Q: The target is aminodeoxyfutalosine deaminase from Bacillota: MGDKWSEAFIKALKDGDTERVKQIPKADLHNHFVLGGSRAFIRERKGLVIPALEGILESMQEMDRWNQEYIGKYFESGEGRRFLIEAAFVQAREDGVTVLEIGEDVWGLGQYFGHDVNGLTEAFLSARDQYAPDLELRLVIGLSRHCPVKWLLEQLEPFWGRPEFYSIDLYGDEMAQPIENFVPVYRKAEENHLVRKAHIGEWGTAEDIRTGVELLHLDEVQHGIAAVNSKEVMQYLAERRIRLNITPTSNRKLGRVSSYEEHPIKTLYREGIEVTINSDDVLMFDSDVSKEYQRLYDHGTLLAEELDEIRVCGLRPVG

The starting design is a 64-residue minibinder: MEELKKLYEKFKRELLAAFLEEADKADDGKESEKLFKEYMKQSKELFQEFMEALEEIEEEEEEE

Predicted complex (target, then binder):
């Protein structure tokens, strides 16, 4: 059931040995490179001190304010994006992440990489080779939910069939467009053997999750925590083995959950749903995957043995 | 303050809806890209206007 690191991981959590937790292999399957970088690396290389988001957000506008002030202001260029990619690999290495799913938004290809898919993949692969050479990179094609599907299909043509890409993921404002609009994109992704992921159930409902899984033929859901509100949806997810890539501190800081102790991951895991623990936005939330595990243990949300099972789950490929 | 946030959300959704409608009419990727860049610019401007208005309200409430 575990792996060769399981006993050490469980002991490290119980001892509160955070440095040891960072040394034990784990996956990060839900993150955003723009916000996923090492704070120390950014300070050292650019002289910038990026503050964490304080307190609990009461609105999405506060997140947008933080993003514009501390990231957009300094890194809105091709060179800036490439630096943030490097910072993300430094962070992953420091956190003991050995499997990282990460990628750029399709609209960023035109904005920052001159519509050059080779240049985009080279930026990620070279950063991995330089800063985290032993890390398994699973490159993600990122889709923003506000993008028109007709436009996305045109932009995606040079992506199809390329072996560098592992998965496709839909993110952004869950309310920007109906999820059914993206069916044609996800059919092409399925034809090209990509793992299919989408952000659903962070702000929306349990039924939104089921609808998205059914319409887009999803393998995984980013977040999916609203499933806790429907036994039928939880059963559906467990039966279909749909994996939920959860980010506890993000959920807490964005006000989606009231506490770590009562985080829905506890119920979702115990209802037999495959779950993983991930970072989301390292810089904004001042967190990393190792901290997420330790926090859930320290707050009594899950047993150390359960957290180890979740760690091992995240290291397994889907599909 | 709550009224301002609701107004911003309304304008944000209206801006997106208008963009999606225009993008649906676009005949090629070059026009779609131009529309997307314009949407991004207008979205940033709308957010900046919201932030300026929010700061003015916060200053007035402190003076009271």
């Amino acid at each position: 059931m575990g792996d060769k690191w399981s006993e050490a991981f469980i002991k490290a959590l119980k001892d509160g040995d955070t440095e040891r937790v960072k040394q034990i292999p784990k996956a990060d399957l839900h993150n955003h490179f723009v916000l996923g970088g090492s704070r120390a690396f950014i300070r050292e290389r650019k002289g910038l001190v990026i503050p964490a988001l304080e307190g609990i957000l009461e609105s999405m506008q506060e997140m947008d304010r933080w993003n514009q002030e501390y990231i957009g202001k300094y890194f809105e260029s091709g060179e800036g994006r490439r630096f943030l990619i490097e910072a993300a690999f430094v962070q992953a290495r420091e956190d003991g992440v050995t499997v990282l799913e990460i990628g750029e938004d399709v609209w960023g290809l035109g904005q920052y990489f001159g519509h050059d898919v080779n240049g985009l993949t080279e930026a990620f692969l070279s950063a991995r080779d330089q800063y985290a050479p032993d890390l398994e990179l699973r490159l993600v094609i990122g889709l923003s939910r506000h993008c028109p599907v007709k436009w996305l299909l045109e932009q995606l043509e040079p992506f199809w069939g390329r072996p560098e890409f592992y998965s496709i993921d839909l993110y952004g404002d869950e309310m920007a467009q109906p999820i059914e609009n993206f069916v044609p994109v996800y059919r092409k992704a399925e034809e090209n053997h990509l793992v299919r992921k989408a952000h659903i159930g962070e702000w929306g409902t349990a039924e939104d999750i089921r609808t998205g899984v059914e319409l887009l033929h999803l393998d995984e859901v980013q977040h999916g925590i609203a499933a806790v509100n429907s036994k039928e949806v939880m059963q559906y997810l467990a039966e279909r083995r749909i994996r939920l890539n959860i980010t506890p501190t993000s959920n807490r800081k964005l006000g989606r959950v009231s506490s770590y102790e009562e985080h829905p991951i506890k119920t979702l895991y115990r209802e037999g749903i495959e779950v993983t623990i991930n970072s989301d936005d390292v810089l904004m939330f001042d967190s990393d995957v190792s901290k997420e595990y330790q926090r859930l243990y320290d707050h009594g949300t899950l047993l150390a043995e359960e957290l180890d099972e979740i760690r091992v789950c995240g290291l397994r490929p889907v599909g | 303050m709550e009224e301002l946030k609701k107004l911003y959300e309304k304008f944000k959704r209206e801006l997106l809806a208008a963009f999606l409608e225009e993008a649906d009419k676009a005949d090629d990727g070059k026009e779609s890209e131009k529309l997307f860049k314009e949407y991004m610019k207008q979205s940033k401007e709308l957010f900046q206007e919201f932030m300026e208005a929010l700061e003015e309200i916060e200053e007035e409430e402190e003076e009271e």

Where do they meet?

A: The binder's two helices cross a target loop bearing His146, Cys147 and Pro148, beside the target's Trp107, Lys150, Trp151, Ala176 and Gln177. They also reach a helical target patch of Gln61, Asp64 and Arg65. All structures and binding outcomes here are computed, not measured. Each step is compared with the template, the best design so far.

Q: What does D24Q/G29K do?

A: Predicted binding is reduced. In the template, binder Asp24 has a backbone hydrogen bond with target Lys150, and binder Gly29 grazes target Glu154. The variant cannot be placed reliably, so contacts don't explain the loss.

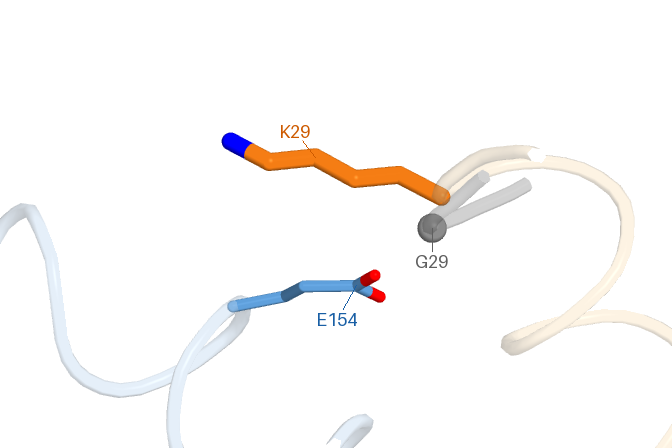
G29K near target Glu154, with the old side chain in gray, the new one in orange and target residues in blue. Each close-up shows one of several predicted models, with close polar atoms joined by dashes; the text follows the consensus of the predictions, so the two can differ.

Q: And S32R, in helix 2?

A: It improves predicted binding and joins the template. Serine only rests against target Trp151, whereas arginine also lies along target Lys150 and forms a salt bridge with Glu154. Its reach and positive charge probably suit that acidic neighbor. Binder Asp24 gains a salt bridge to Lys150, while binder Ala26 loses its backbone hydrogen bond there.

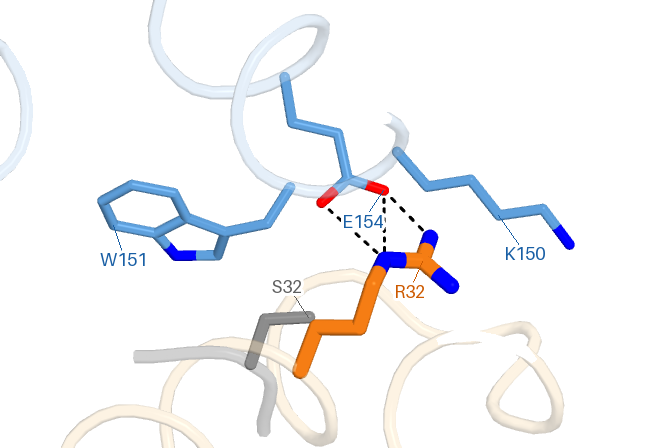
S32R with target Lys150, Trp151 and Glu154.

Q: What about L16H, in helix 1?

A: Predicted binding is improved, and the swap is kept. Histidine preserves leucine's contacts with target His146 and Ala176 and adds a hydrogen bond to the His146 backbone. That bond, impossible for a leucine side chain, is the likely benefit, though contacts elsewhere shift too.

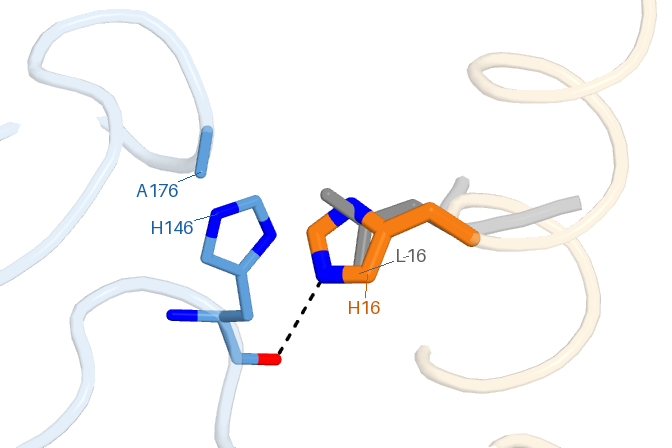
L16H with target His146 and Ala176.

Q: How does G29P/Y39W fare?

A: The pair improves predicted binding, so both enter the template. The old helix 2 residues only skim the target, but now Pro29 sits against target Glu154 and Trp39 against target His146. Added nonpolar surface may help at either site, and neither swap can be credited alone.

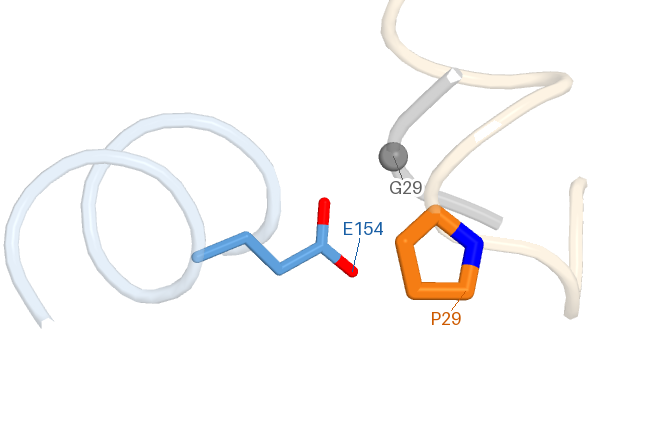
G29P beside target Glu154.

Q: And R32Q/E33N?

A: This reduces predicted binding. Binder Asn33 retains glutamate's hydrogen bonds to target Trp151 and Gln155. Neutral Gln32 still touches target Lys150 and Trp151 but gives up the salt bridge to Glu154, a plausible cause. The Lys150 salt bridge also passes from binder Asp24 to Asp27.

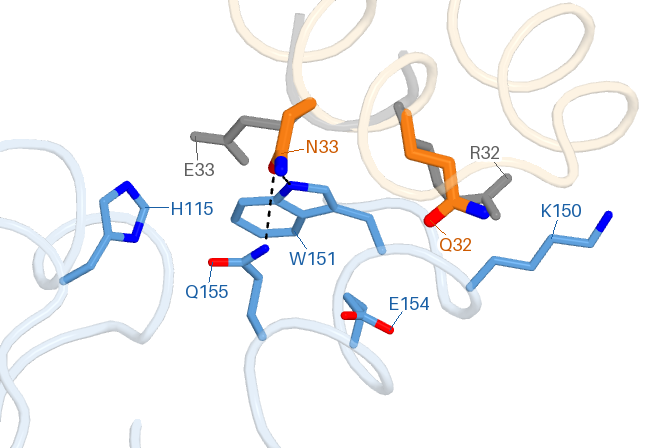
R32Q/E33N amid target His115, Lys150, Trp151, Glu154 and Gln155.

Q: What happens with F19H/D24A?

A: Predicted binding is greatly reduced, and no trustworthy pose emerges. In the template's first helix, Phe19 covers target Pro148 and Asp24 pairs with target Lys150. A more polar ring and a missing charge could each hurt.

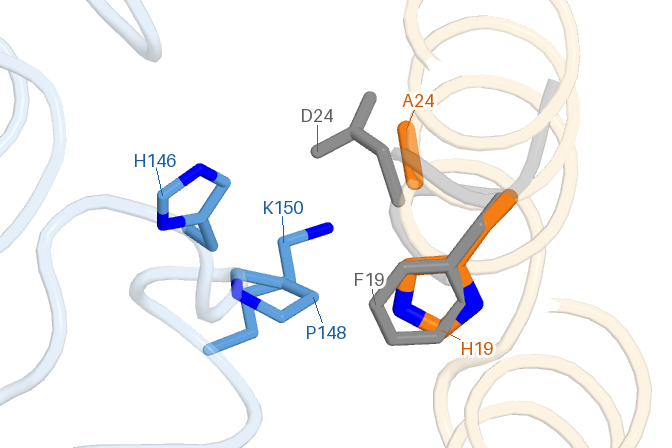
F19H/D24A laid onto the earlier design's pose, with target His146, Pro148 and Lys150.

Q: And with F19L/F50Y?

A: Here predicted binding is reduced. Binder Leu19 still meets target Pro148, but Tyr50, in helix 2, loses phenylalanine's steady contact with target Gln61. Either the smaller side chain at 19 or the added hydroxyl at 50 may be responsible.

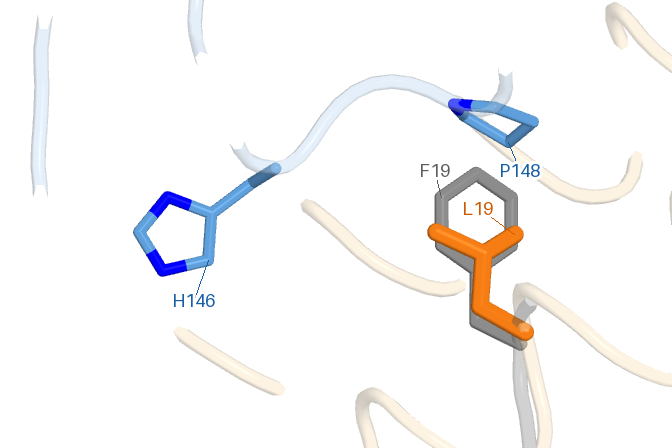
F19L near target His146 and Pro148.

Q: What about P29F/R32N?

A: It sharply reduces predicted binding. Binder position 29 trades target Glu154 for His115 and Gln155, and the short Asn32 touches only target Trp151. The salt bridges from binder positions 32 and 24 vanish, which again suggests that charge pairing matters here.

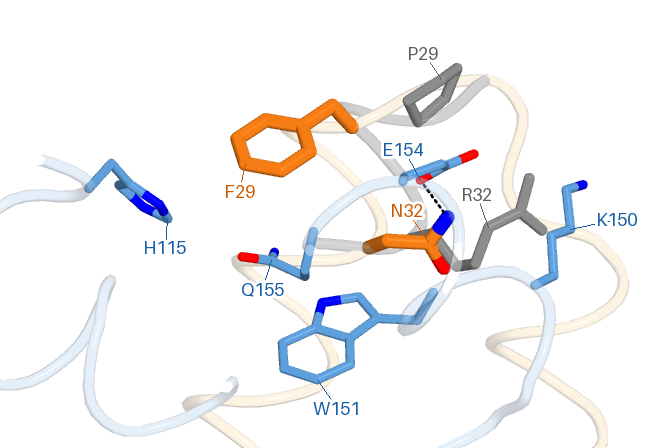
P29F/R32N with target His115, Lys150, Trp151, Glu154 and Gln155.

Q: How does E9Y/L20F do?

A: Predicted binding is much reduced, with the binder's placement uncertain. The template's Glu9 hydrogen-bonds to target Gln61, and its Leu20 nestles against target Pro148 and Gln177. Bulky rings may not fit these helix 1 sites, but that is conjecture.

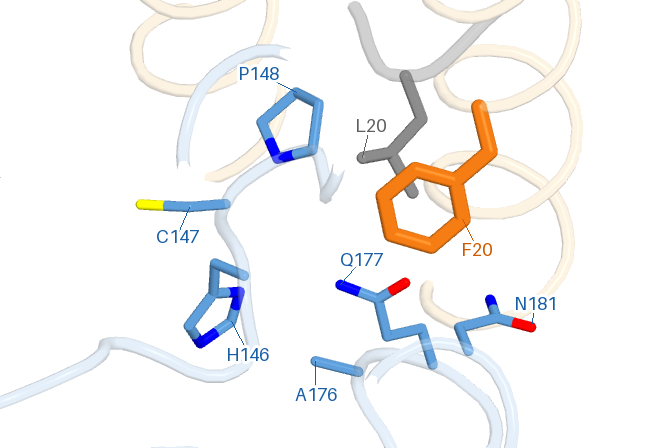
L20F among target residues including Pro148, Ala176 and Gln177.

Q: And E9Q/Q48L?

A: This step greatly reduces predicted binding. Binder Gln9 touches target Gln61 without glutamate's hydrogen bond, while Leu48, in helix 2, settles against target Gln68, which glutamine only brushes. Perhaps the new packing cannot repay the lost bond, though the swaps aren't separated.

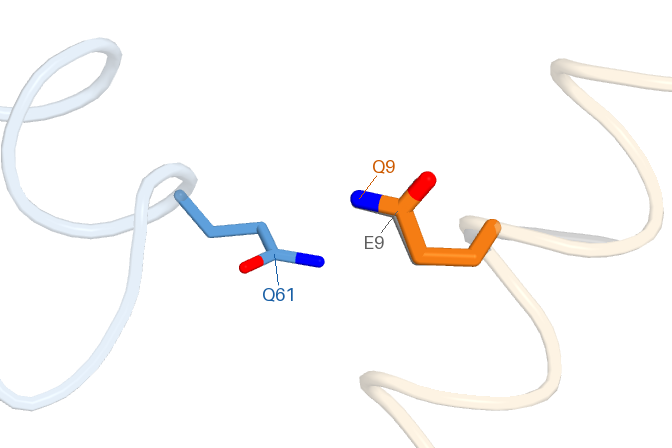
E9Q beside target Gln61.

Q: What does Q48N do alone?

A: Predicted binding is essentially unchanged, and the template keeps Gln48. The shorter amide loses a marginal contact with target Gln68, which apparently contributes little.

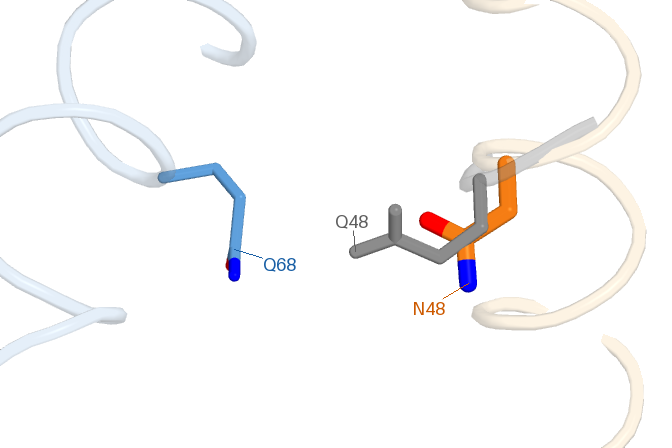
Q48N near target Gln68.

Q: And F19L/E33A?

A: Predicted binding is strongly reduced, and the binder adopts a different pose. Its residue 19 leaves target Pro148, and Ala33 lies against target Asp134, Leu135 and Glu136. Alanine cannot supply the side-chain hydrogen bonds to target Trp151 and Gln155. Since Leu19 stays on Pro148 in F19L/F50Y, losing those bonds may contribute to the move.

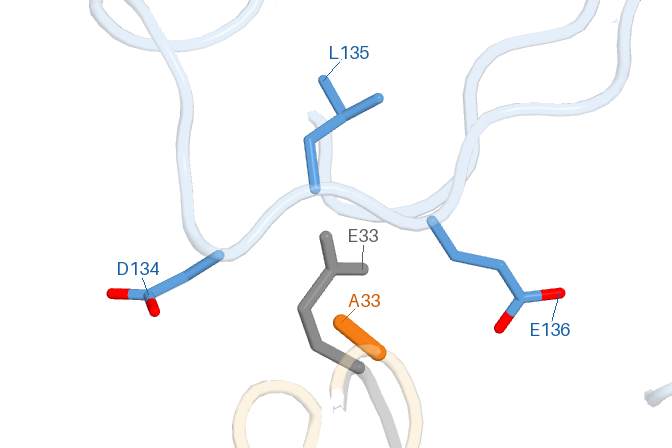
E33A with the old binder laid onto the new pose, near target Asp134, Leu135 and Glu136.

Q: What about Y8W/F50M?

A: Together they reduce predicted binding by a wide margin. Binder Tyr8 and Phe50 both lean on target Gln61, and neither replacement holds a steady contact. Binder Trp39, Met40 and Phe47 also lose their packing, while Arg13 picks up target Asp173 and Met175. The original rings may help seat the whole binder.

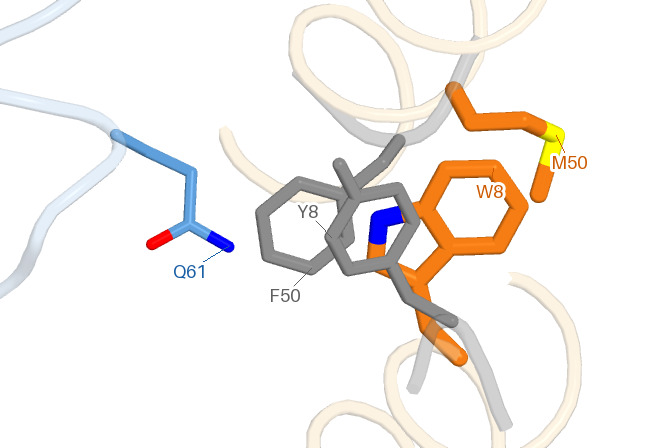
Y8W/F50M with the old binder laid onto the new pose, near target Gln61.

Q: And H16L?

A: The reversal leaves predicted binding greatly reduced. Leucine still contacts target His146 and Ala176, but the backbone hydrogen bond is gone, and a new salt bridge from binder Arg13 to target Asp173 doesn't compensate. Isolated swaps in both directions now point to that hydrogen bond.

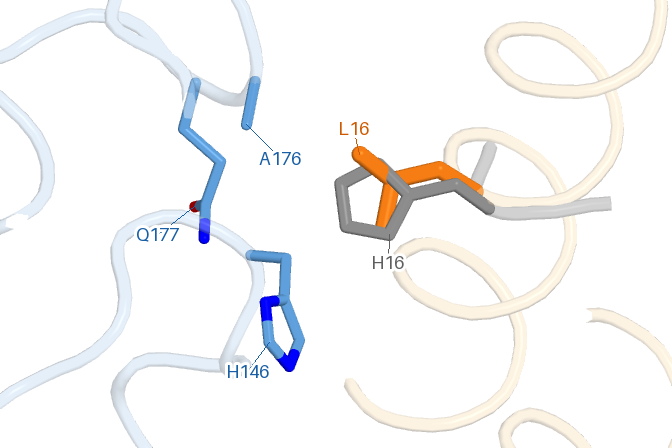
H16L with target His146, Ala176 and Gln177.

Q: How does F36L/E58A fare?

A: Predicted binding is heavily reduced, without a dependable pose to inspect. In the template's second helix, Phe36 lies against target Trp107 and Trp151, and Glu58 forms a salt bridge with target Arg65. Lost aromatic packing, lost charge or both could account for it.

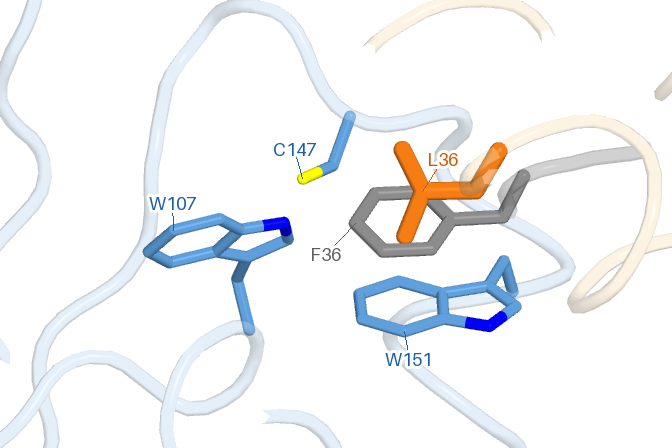
F36L among target Trp107, Cys147 and Trp151.

Q: What does K12Q do?

A: It greatly reduces predicted binding and leaves the pose unresolved. Binder Lys12, in helix 1, has no lasting contact with the target, so the contacts offer no explanation.

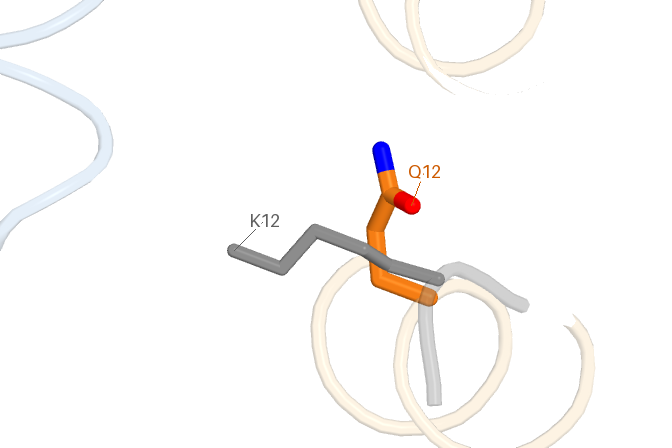
K12Q, with no target residue close enough to be drawn.

Q: And E33D/M51L?

A: Predicted binding is improved, and both helix 2 swaps are kept. The shorter Asp33 retains the hydrogen bond to target Trp151 but drops the one to Gln155, while Leu51 rests against target Arg65 as methionine does. These contacts don't reveal why the pair helps or which swap matters.

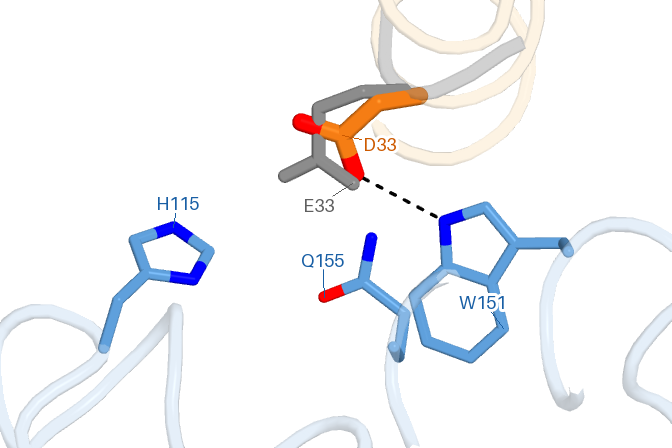
E33D with target His115, Trp151 and Gln155.

Q: Which design is best overall?

A: The one carrying L16H/G29P/S32R/E33D/Y39W/M51L: MEELKKLYEKFKRELHAAFLEEADKADDPKERDKLFKEWMKQSKELFQEFLEALEEIEEEEEEE

Its predicted binding is greatly improved over the start, and its interface is modelled with confidence.

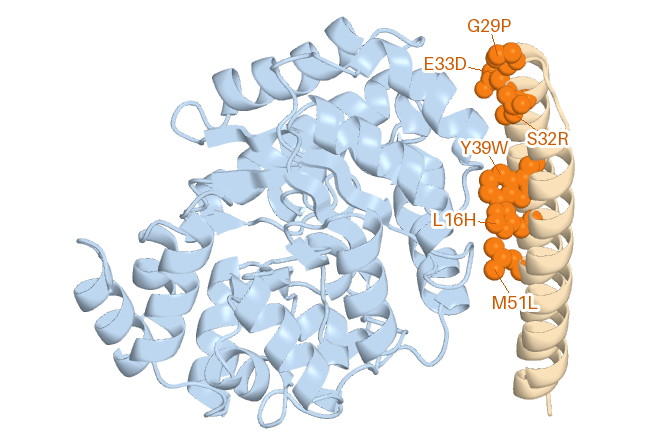
The whole final complex, with the target pale blue, the binder pale orange and side chains that differ from the start as orange spheres.

Q: What does this target want from a binder?

A: The predictions most clearly favor histidine at binder position 16, bonding to the target's His146 backbone, and arginine at 32, reaching target Glu154. Binder Pro29 with Trp39, and Asp33 with Leu51, are favored as pairs.

On the weaker evidence of paired swaps, they favor keeping the binder's hydrophobic face: Phe19 and Leu20 over target Pro148, Phe36 against target Trp107 and Trp151, and Tyr8 and Phe50 by target Gln61. Around it they prefer polar partners: Glu9 for target Gln61, Asp24 for target Lys150, a hydrogen-bond acceptor at 33 for target Trp151, and Glu58 for target Arg65.

They disfavor leucine at 16, glutamine in place of binder Lys12, and combinations that neutralize position 32 or replace those aromatic rings. Position 48 appears to tolerate a shorter amide.